# Fitting an antibody to a phosphotransfer protein

How should an antibody cover a largely helical surface where acids and bases lie beside methionines, aromatic rings and glycines? Charged groups need partners to repay the loss of water, while nonpolar groups need a close fit. Here the surface belongs to a histidine-containing phosphotransfer protein from Malvaceae.

Target sequence: MAASSSREALNRELMDIIRSMEQEGMVDFHFRMVHGMKETNGPYFFASLLPTFCRDSAETFRYLASALGQTVLNYHNLVELSIKIKGSASSIGACRMADACDAVQRAAERREDKESLVTALNAAKQVFVGVQEKMNTLVQLERRIISRETAGP

Starting antibody Fv: VH: EVKLVESGGDLVKPGGSLKLSCAASGFNFDLNFMSWVRQTPDKRLEWVATINNIGNKKYYPDSVKGRFTISRDNAKNTLYLQMSSLKSEDTAMYYCARINLRREPGMDYWGQGTTVTVSS VL: DIELTQSPSSLTVTAGEKVTMSCKSSQSLYKKLEDVELLTWYQQKPGQPPKLLIYWASNRASGVPDRFTGSGSGRDFTLTISSVQAEDLAVYYCQNLDVSLITFGAGTKLELK

In silico complex, binder last:
């Protein structure tokens, strides 16, 4: 086989993954538009944005899990953390994750019991894990595409 | 039922200021991008501003940049447009609109509008 | 800046006739990386706010009758009404839906004889 795939083949593979994510409802059209922003923000925009989003989200999920492990629940804190993840997910177009985090937020606002909140959090974490797996793949493809675009003379 | 209700339109003198509001109900306001669009007396539609769901990204055309500020209060499900240094060409019906980014991208719900008249 | 030019500015037709109207963009609305046409159509009936008709140049929004067809690509787009009905009296607007820079055409007014 060729030692590496052509830039065009890599772009097709990347876009096929994005289309698949859209078809299953994981992301909305804003995610595709965010990918296109590299034309105005530079070639590394998407490849740097996705790892930052995943790292920050994982950290906030850890804080949420810790907050739910306390003997006395701070519902205000749970709402604030849920809004933070929901906002980040919406801003990048991760609509399924945003919806799942909204469910955590609403459960906390209604002051539902710990078991209900843990159920909602676990559902949101599962969505996040799926998003993270896809985004890691996209980042690896994007870095390979950039490598072909920036190869010198 | 999605509802968007604009208010705050008035008659103002050139150079004046005015703040418009849009009350939203029937959907998760804080999951949606929102926009202001105006319709001038000649029936032209002109985009005025867009704000993302959490309010930290705002977009304007050059014609209003620096004079208008879009904002939102997600706790009150309310969108705002602060207008200053008003000119006669700002006379229009101002609509608030929800931007759908999901399966059917577009401004899928609009309010009834509120009228701003800038006249000396 | 993207300029959208709609033609004709108005049309007068008899119910049941086929109507075609044009929207031309100063720049291509095809986004290669996104693989979409950023062209949207709205219908505004008298006394009402605009209503979403067509997204991404050719896709009908939910609840829009199948007599409405959007077509075209790049810089040239068309809205067709296959058999005009009385309730289609409206102004039709095209739009470039780029959230960072949204533009509208001047509209095509549809009137019935």
């Amino acid at each position: 086989m060729a030692a590496s795939s052509s830039r065009e083949a890599l772009n097709r593979e990347l876009m096929d993954i994005i289309r698949s994510m859209e078809q299953e409802g994981m992301v909305d059209f804003h995610f595709r538009m965010v990918h296109g922003m590299k034309e105005t923000n530079g070639p590394y925009f998407f490849a740097s944005l996705l790892p930052t989003f995943c790292r920050d989200s994982a950290e906030t999920f850890r804080y949420l899990a810790s907050a739910l492990g306390q003997t006395v629940l701070n519902y205000h804190n749970l709402v604030e953390l849920s809004i933070k993840i929901k906002g980040s997910a919406s801003s990048i177009g991760a609509c399924r994750m945003a919806d799942a985090c909204d469910a955590v937020q609403r459960a906390a606002e209604r002051r539902e019991d710990k078991e209900s909140l843990v159920t909602a959090l676990n559902a949101a974490k599962q969505v996040f894990v799926g998003v993270q797996e896809k985004m890691n793949t996209l980042v690896q493809l994007e870095r390979r595409i950039i490598s072909r675009e920036t190869a010198g003379p | 039922e999605v509802k968007l209700v604009e208010s705050g339109g008035d008659l103002v003198k050139p150079g004046g200021s005015l703040k418009l509001s849009c009350a939203a109900s029937g959907f998760n306001f804080d999951l949606n991008f929102m926009s202001w669009v105006r319709q001038t007396p000649d029936k032209r539609l002109e985009w005025v501003a867009t704000i993302n769901n959490i309010g930290n990204k705002k977009y304007y055309p050059d014609s209003v940049k620096g004079r208008f500020t879009i904002s939102r209060d997600n706790a009150k499900n309310t969108l705002y447009l602060q207008m200053s240094s008003l000119k006669s060409e700002d006379t229009a019906m101002y609509y608030c609109a929800r931007i759908n980014l999901r399966r059917e991208p577009g401004m899928d719900y609009w309010g009834q509008g509120t009228t701003v008249t800038v006249s000396s | 800046d993207i300029e959208l030019t709609q033609s004709p500015s108005s049309l007068t037709v008899t119910a049941g006739e086929k109507v075609t109207m044009s929207c031309k963009s100063s720049q291509s609305l095809y986004k290669k990386l996104e693989d979409v046409e950023l062209l949207t159509w709205y219908q505004q009936k008298p006394g009402q706010p605009p209503k979403l008709l067509i997204y991404w140049a050719s896709n009908r929004a939910s609840g829009v009758p199948d007599r409405f067809t959007g077509s075209g690509s790049g810089r040239d787009f068309t809205l067709t009404i296959s058999s005009v009905q009385a309730e289609d009296l409206a102004v039709y607007y095209c739009q470039n839906l780029d959230v960072s820079l949204i533009t509208f055409g001047a509209g095509t007014k549809l009137e019935l004889k």

All structures and binding outcomes here are computational predictions, not laboratory measurements. Antibody residues carry H: (heavy) or L: (light) and are numbered sequentially along each chain; unprefixed residues belong to the target. Each step mutates the baseline, the best design so far.

## CDR-L1 and CDR-H3

Q: In step 1, L:E34 of CDR-L1 rests against R32 and makes a backbone hydrogen bond with it. Does L:E34V affect binding?

A: It seems to: predicted binding weakens, so the baseline stays. No reliable pose emerges, leaving the cause unclear.

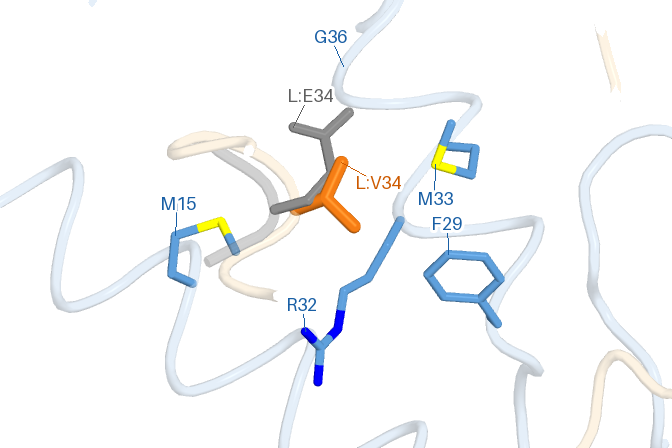
L:E34V near R32 and M33, with the old side chain gray, the new one orange and target residues blue. In every panel, a dashed line is a polar contact in that particular model; the text counts only contacts that most of the models share.

Q: In step 2, H:L101 of CDR-H3 lies against H30 and bonds backbone to backbone with F29. Is H:L101K beneficial, detrimental or neutral?

A: Strongly beneficial in the prediction, and it enters the baseline. Lysine keeps the H30 contact, the backbone bond shifts to H30, and CDR-L1 reaches G36. A long, amine-tipped chain may suit the neighborhood of acidic D28.

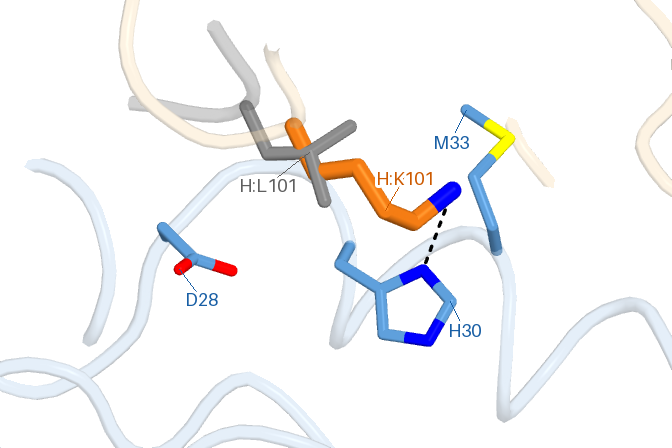
H:L101K with D28, H30 and M33.

Q: In step 3, H:N28 of CDR-H1 hydrogen-bonds to R106, and H:K101 holds H30. What is the binding outcome of H:N28T/H:K101L?

A: A large predicted reduction, so neither is kept. Threonine only grazes D102 and R106, while leucine returns the backbone bond to F29. Since the reverse swap helped in step 2, losing lysine probably contributes.

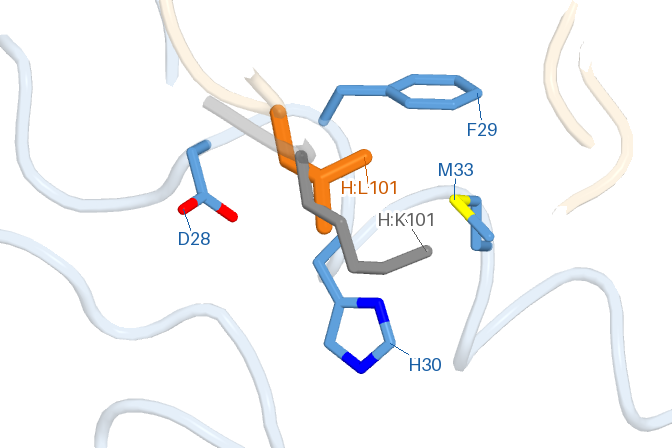
H:K101L with D28, F29, H30 and M33.

Q: Step 4 starts from the same backbone bond and side-chain contact with H30. Is H:K101P an improvement over the baseline?

A: No, it is predicted to be far worse and is dropped. The model finds no dependable pose. Proline lacks both the amine and a backbone NH, and may also distort the loop.

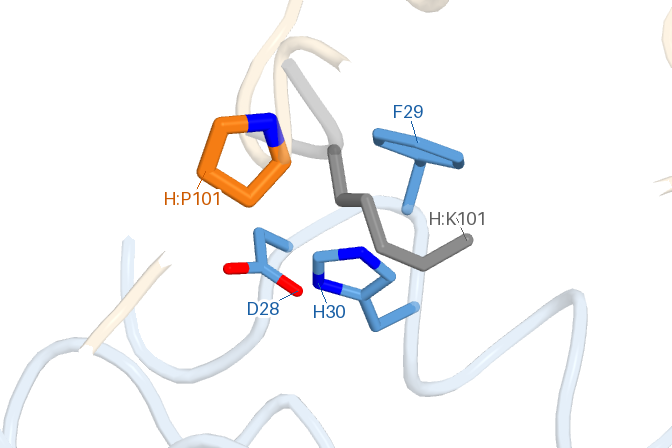
H:K101P with D28, F29 and H30.

## Around F29, R32 and M33

Q: In step 5, L:V36 only brushes R32 and M33, while L:W56 of CDR-L2 covers F29 and M33. Does L:V36Y/L:W56L affect binding?

A: It seems to: predicted binding improves, and both are carried forward. Tyrosine lies against F29, R32 and M33, leucine retains F29, and L:K31 gains a salt bridge with E39. The ring may be better placed at position 36, though neither mutation is tested alone.

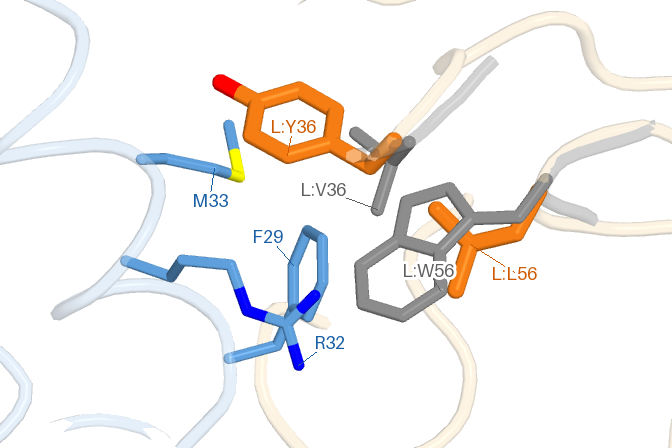
L:V36Y/L:W56L with F29, R32 and M33.

Q: In step 6, L:E34 touches M15, R32 and G36, hydrogen-bonds to R32 and H35, and sits near like-charged E39. L:Y36 covers F29, R32 and M33. Which label fits L:E34Q/L:Y36F: beneficial, detrimental or neutral?

A: Neutral, by prediction, so the baseline stands. The contacts persist and the like-charge pairing disappears. Unless the effects cancel, neither the charge nor the hydroxyl matters much.

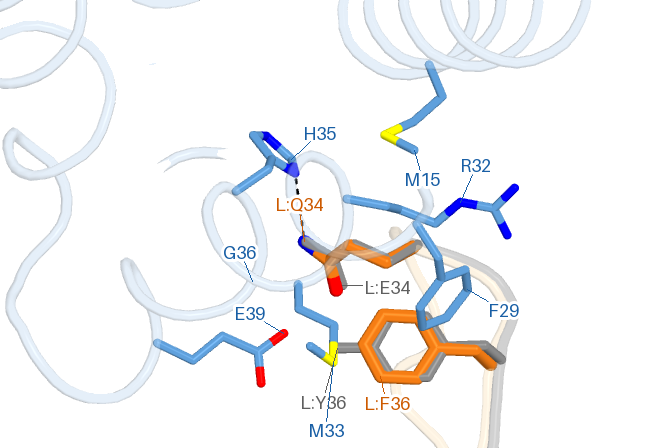
L:E34Q/L:Y36F with F29, R32, M33, H35 and E39.

## CDR-H3 and CDR-L1 in their new surroundings

Q: By step 7, H:K101 holds H30, forms a salt bridge with D28 and hydrogen-bonds to the side chain and backbone of S90. What is the outcome of H:K101L?

A: A reduction in predicted binding; lysine stays. Leucine keeps H30 and adds M33, but loses D28 and S90. Extra nonpolar contact apparently cannot replace the amine's partners.

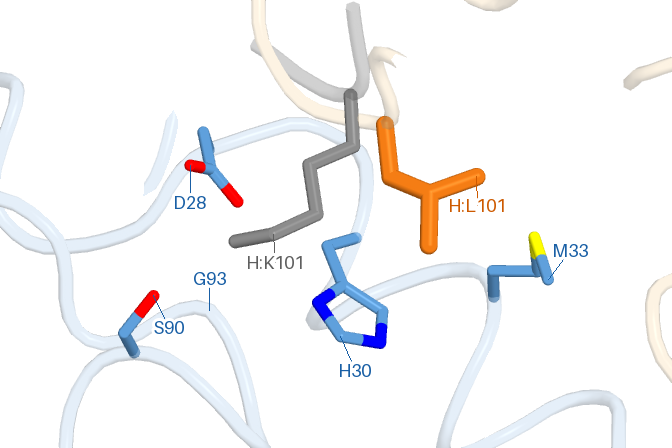
H:K101L with D28, H30, M33 and S90.

Q: In step 8, L:E34 still contacts M15, R32, H35 and G36, close to E39. Is L:E34V an improvement over this baseline?

A: Yes, a predicted improvement, and it is adopted. Valine keeps the backbone bond to R32 and nestles against F29, R32 and M33, while L:L33 moves from N11 and M15 toward K38 and E39.

Removing charge alone is an unlikely explanation, given glutamine in step 6. The same mutation hurt in step 1, so valine's fit probably depends on the changes adopted since.

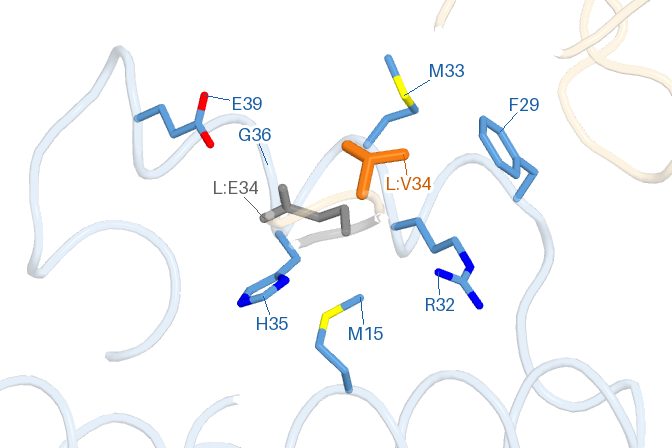
L:E34V with M15, F29, R32, M33 and E39.

Q: In step 9, H:K101 binds D28 and S90, with backbone bonds to F29 and H30. Does H:K101L affect binding now?

A: It seems to: predicted binding weakens sharply, and lysine remains. The backbone bonds survive but the links to D28 and S90 vanish, again pointing to the charged tip.

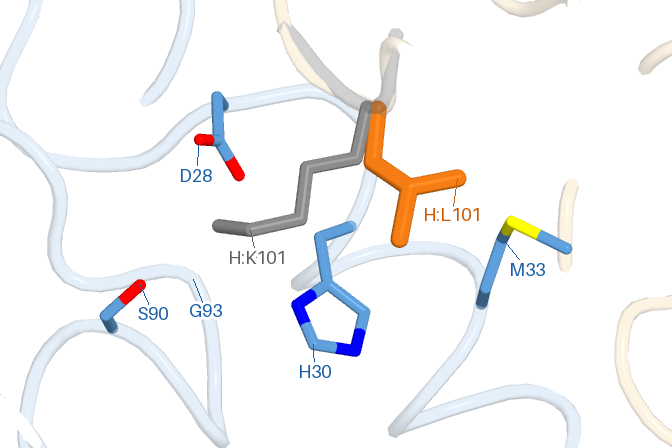
H:K101L with D28, H30, M33 and S90.

## CDR-H2 and the flanks of the site

Q: In step 10, H:N52 of CDR-H2 skims S91, while H:N53 lies against S90 and S91 and hydrogen-bonds to the backbone of G87 and S91. Is H:N52T/H:N53S beneficial, detrimental or neutral?

A: Strongly detrimental in the model, and discarded. Threonine still skims S91, and serine bonds only to S90. The H:K101 bond to the S90 side chain and the H:R102 salt bridge with D28 also go. Serine may be too short to replace the amide, though both mutations could contribute.

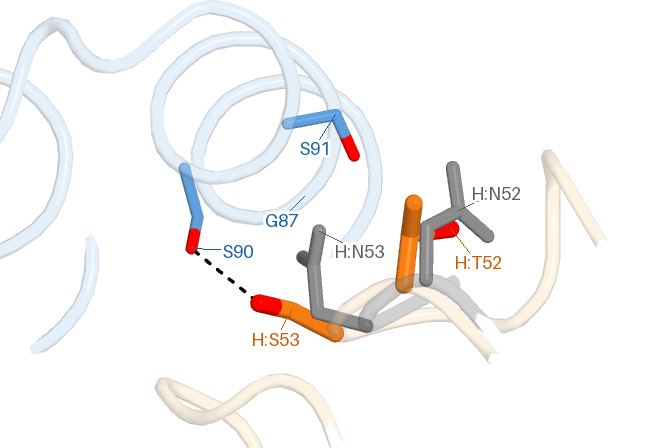
H:N52T/H:N53S with G87, S90 and S91.

Q: In step 11, L:K31 leans on E39 and L:D35 forms a salt bridge with R19. What is the outcome of L:K31N/L:D35E?

A: No meaningful predicted shift, so the baseline holds. Asparagine makes little contact, while the longer glutamate keeps R19, pairs with R32 and touches M15. Gain and loss may cancel, or this edge may simply be tolerant.

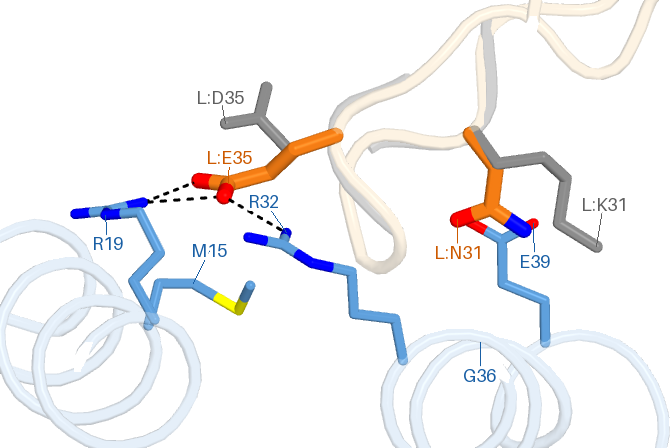
L:K31N/L:D35E with M15, R19, R32 and E39.

Q: In step 12, H:K101 still links D28, F29, H30 and S90. Is H:K101V an improvement?

A: No, the prediction is far worse, and valine is rejected. It keeps only H30. Like leucine, it offers no polar tip for D28 or S90, the likely cause.

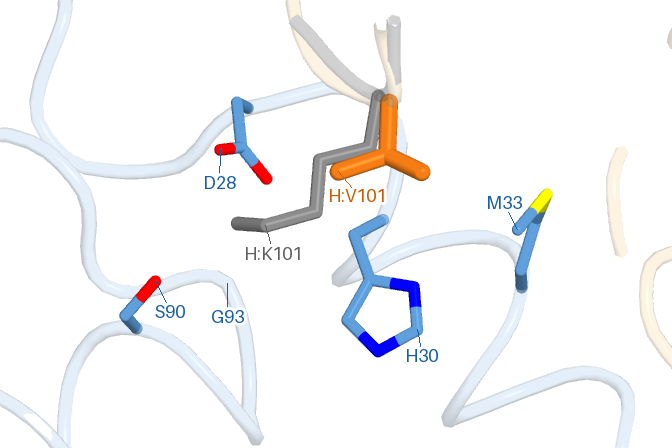
H:K101V with D28, H30, M33 and S90.

Q: In step 13, H:N53 again bonds to the backbone of G87 and S91. Does H:N53T alone affect binding?

A: It seems to: predicted binding weakens, so asparagine stays. Threonine touches and bonds to S90 but misses that backbone, and H:R102 again loses its salt bridge with D28. As with serine, a short hydroxyl side chain appears unable to position the loop as the amide does.

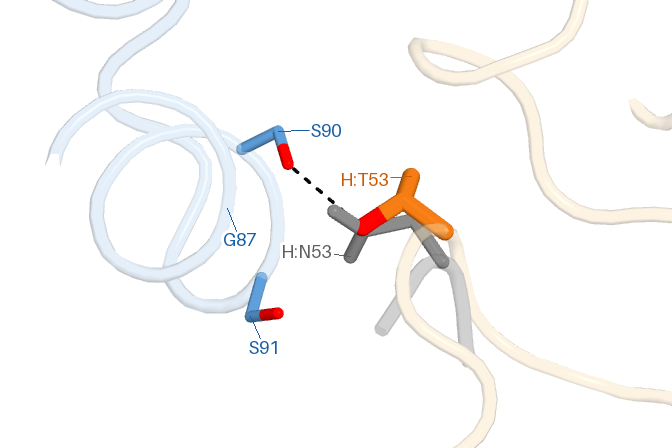
H:N53T with G87, S90 and S91.

Q: In step 14, H:N52 scarcely meets S91, and L:L38 of CDR-L1 touches M33. Is H:N52K/L:L38Y beneficial, detrimental or neutral?

A: Strongly detrimental by prediction; neither is kept. Tyrosine retains M33 and the new lysine hydrogen-bonds to H30, but H:K101 loses its backbone bond there and H:R102 its salt bridge with D28. Added bulk may displace CDR-H3, though neither mutation can be singled out.

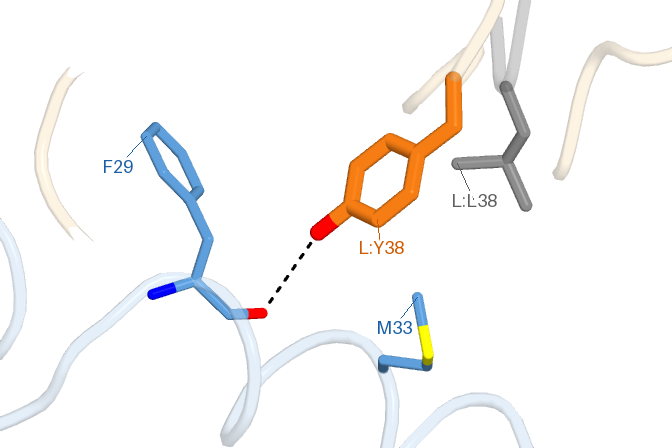
L:L38Y with F29 and M33.

Q: In step 15, L:L97 of CDR-L3 makes only glancing contact with M33. What is the outcome of L:L97Q?

A: No meaningful shift is predicted, and leucine stays. Glutamine is equally remote, which probably explains the indifference.

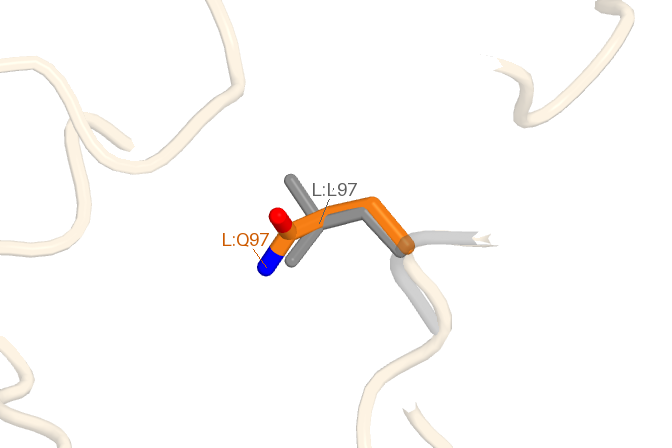
L:L97Q, with no target residue close enough to draw.

## What this target wants

The best design comes from step 8 and carries H:L101K/L:E34V/L:V36Y/L:W56L. It is predicted to bind far better than the start, with a confidently modelled interface.

Final sequence: VH: EVKLVESGGDLVKPGGSLKLSCAASGFNFDLNFMSWVRQTPDKRLEWVATINNIGNKKYYPDSVKGRFTISRDNAKNTLYLQMSSLKSEDTAMYYCARINKRREPGMDYWGQGTTVTVSS VL: DIELTQSPSSLTVTAGEKVTMSCKSSQSLYKKLVDYELLTWYQQKPGQPPKLLIYLASNRASGVPDRFTGSGSGRDFTLTISSVQAEDLAVYYCQNLDVSLITFGAGTKLELK

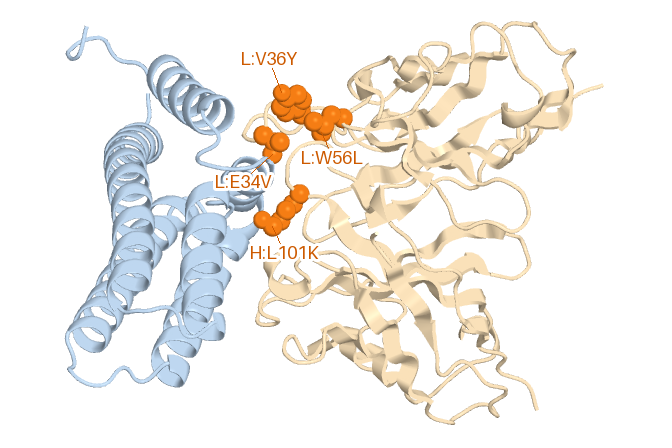
The final complex, with the target pale blue, the binder pale orange and side chains that differ from the start as orange spheres.

The predictions favor a polar anchor beside a nonpolar patch. The anchor needs the long, positive side chain of H:K101 to reach D28 and S90, and the amide of H:N53 to meet the backbone of G87 and S91. H:R102 pairs with D28 and D99, and H:D30 with K86, though neither position is varied.

Over F29, R32 and M33, the models favor an aromatic ring at L:36 together with leucine at L:56. Valine at L:34 helps with these and H:K101 in place. L:31, L:35 and L:97 appear more tolerant.

The predictions argue against leucine, valine or proline at H:101, short hydroxyl side chains at H:53, and enlarging H:52 and L:38 together.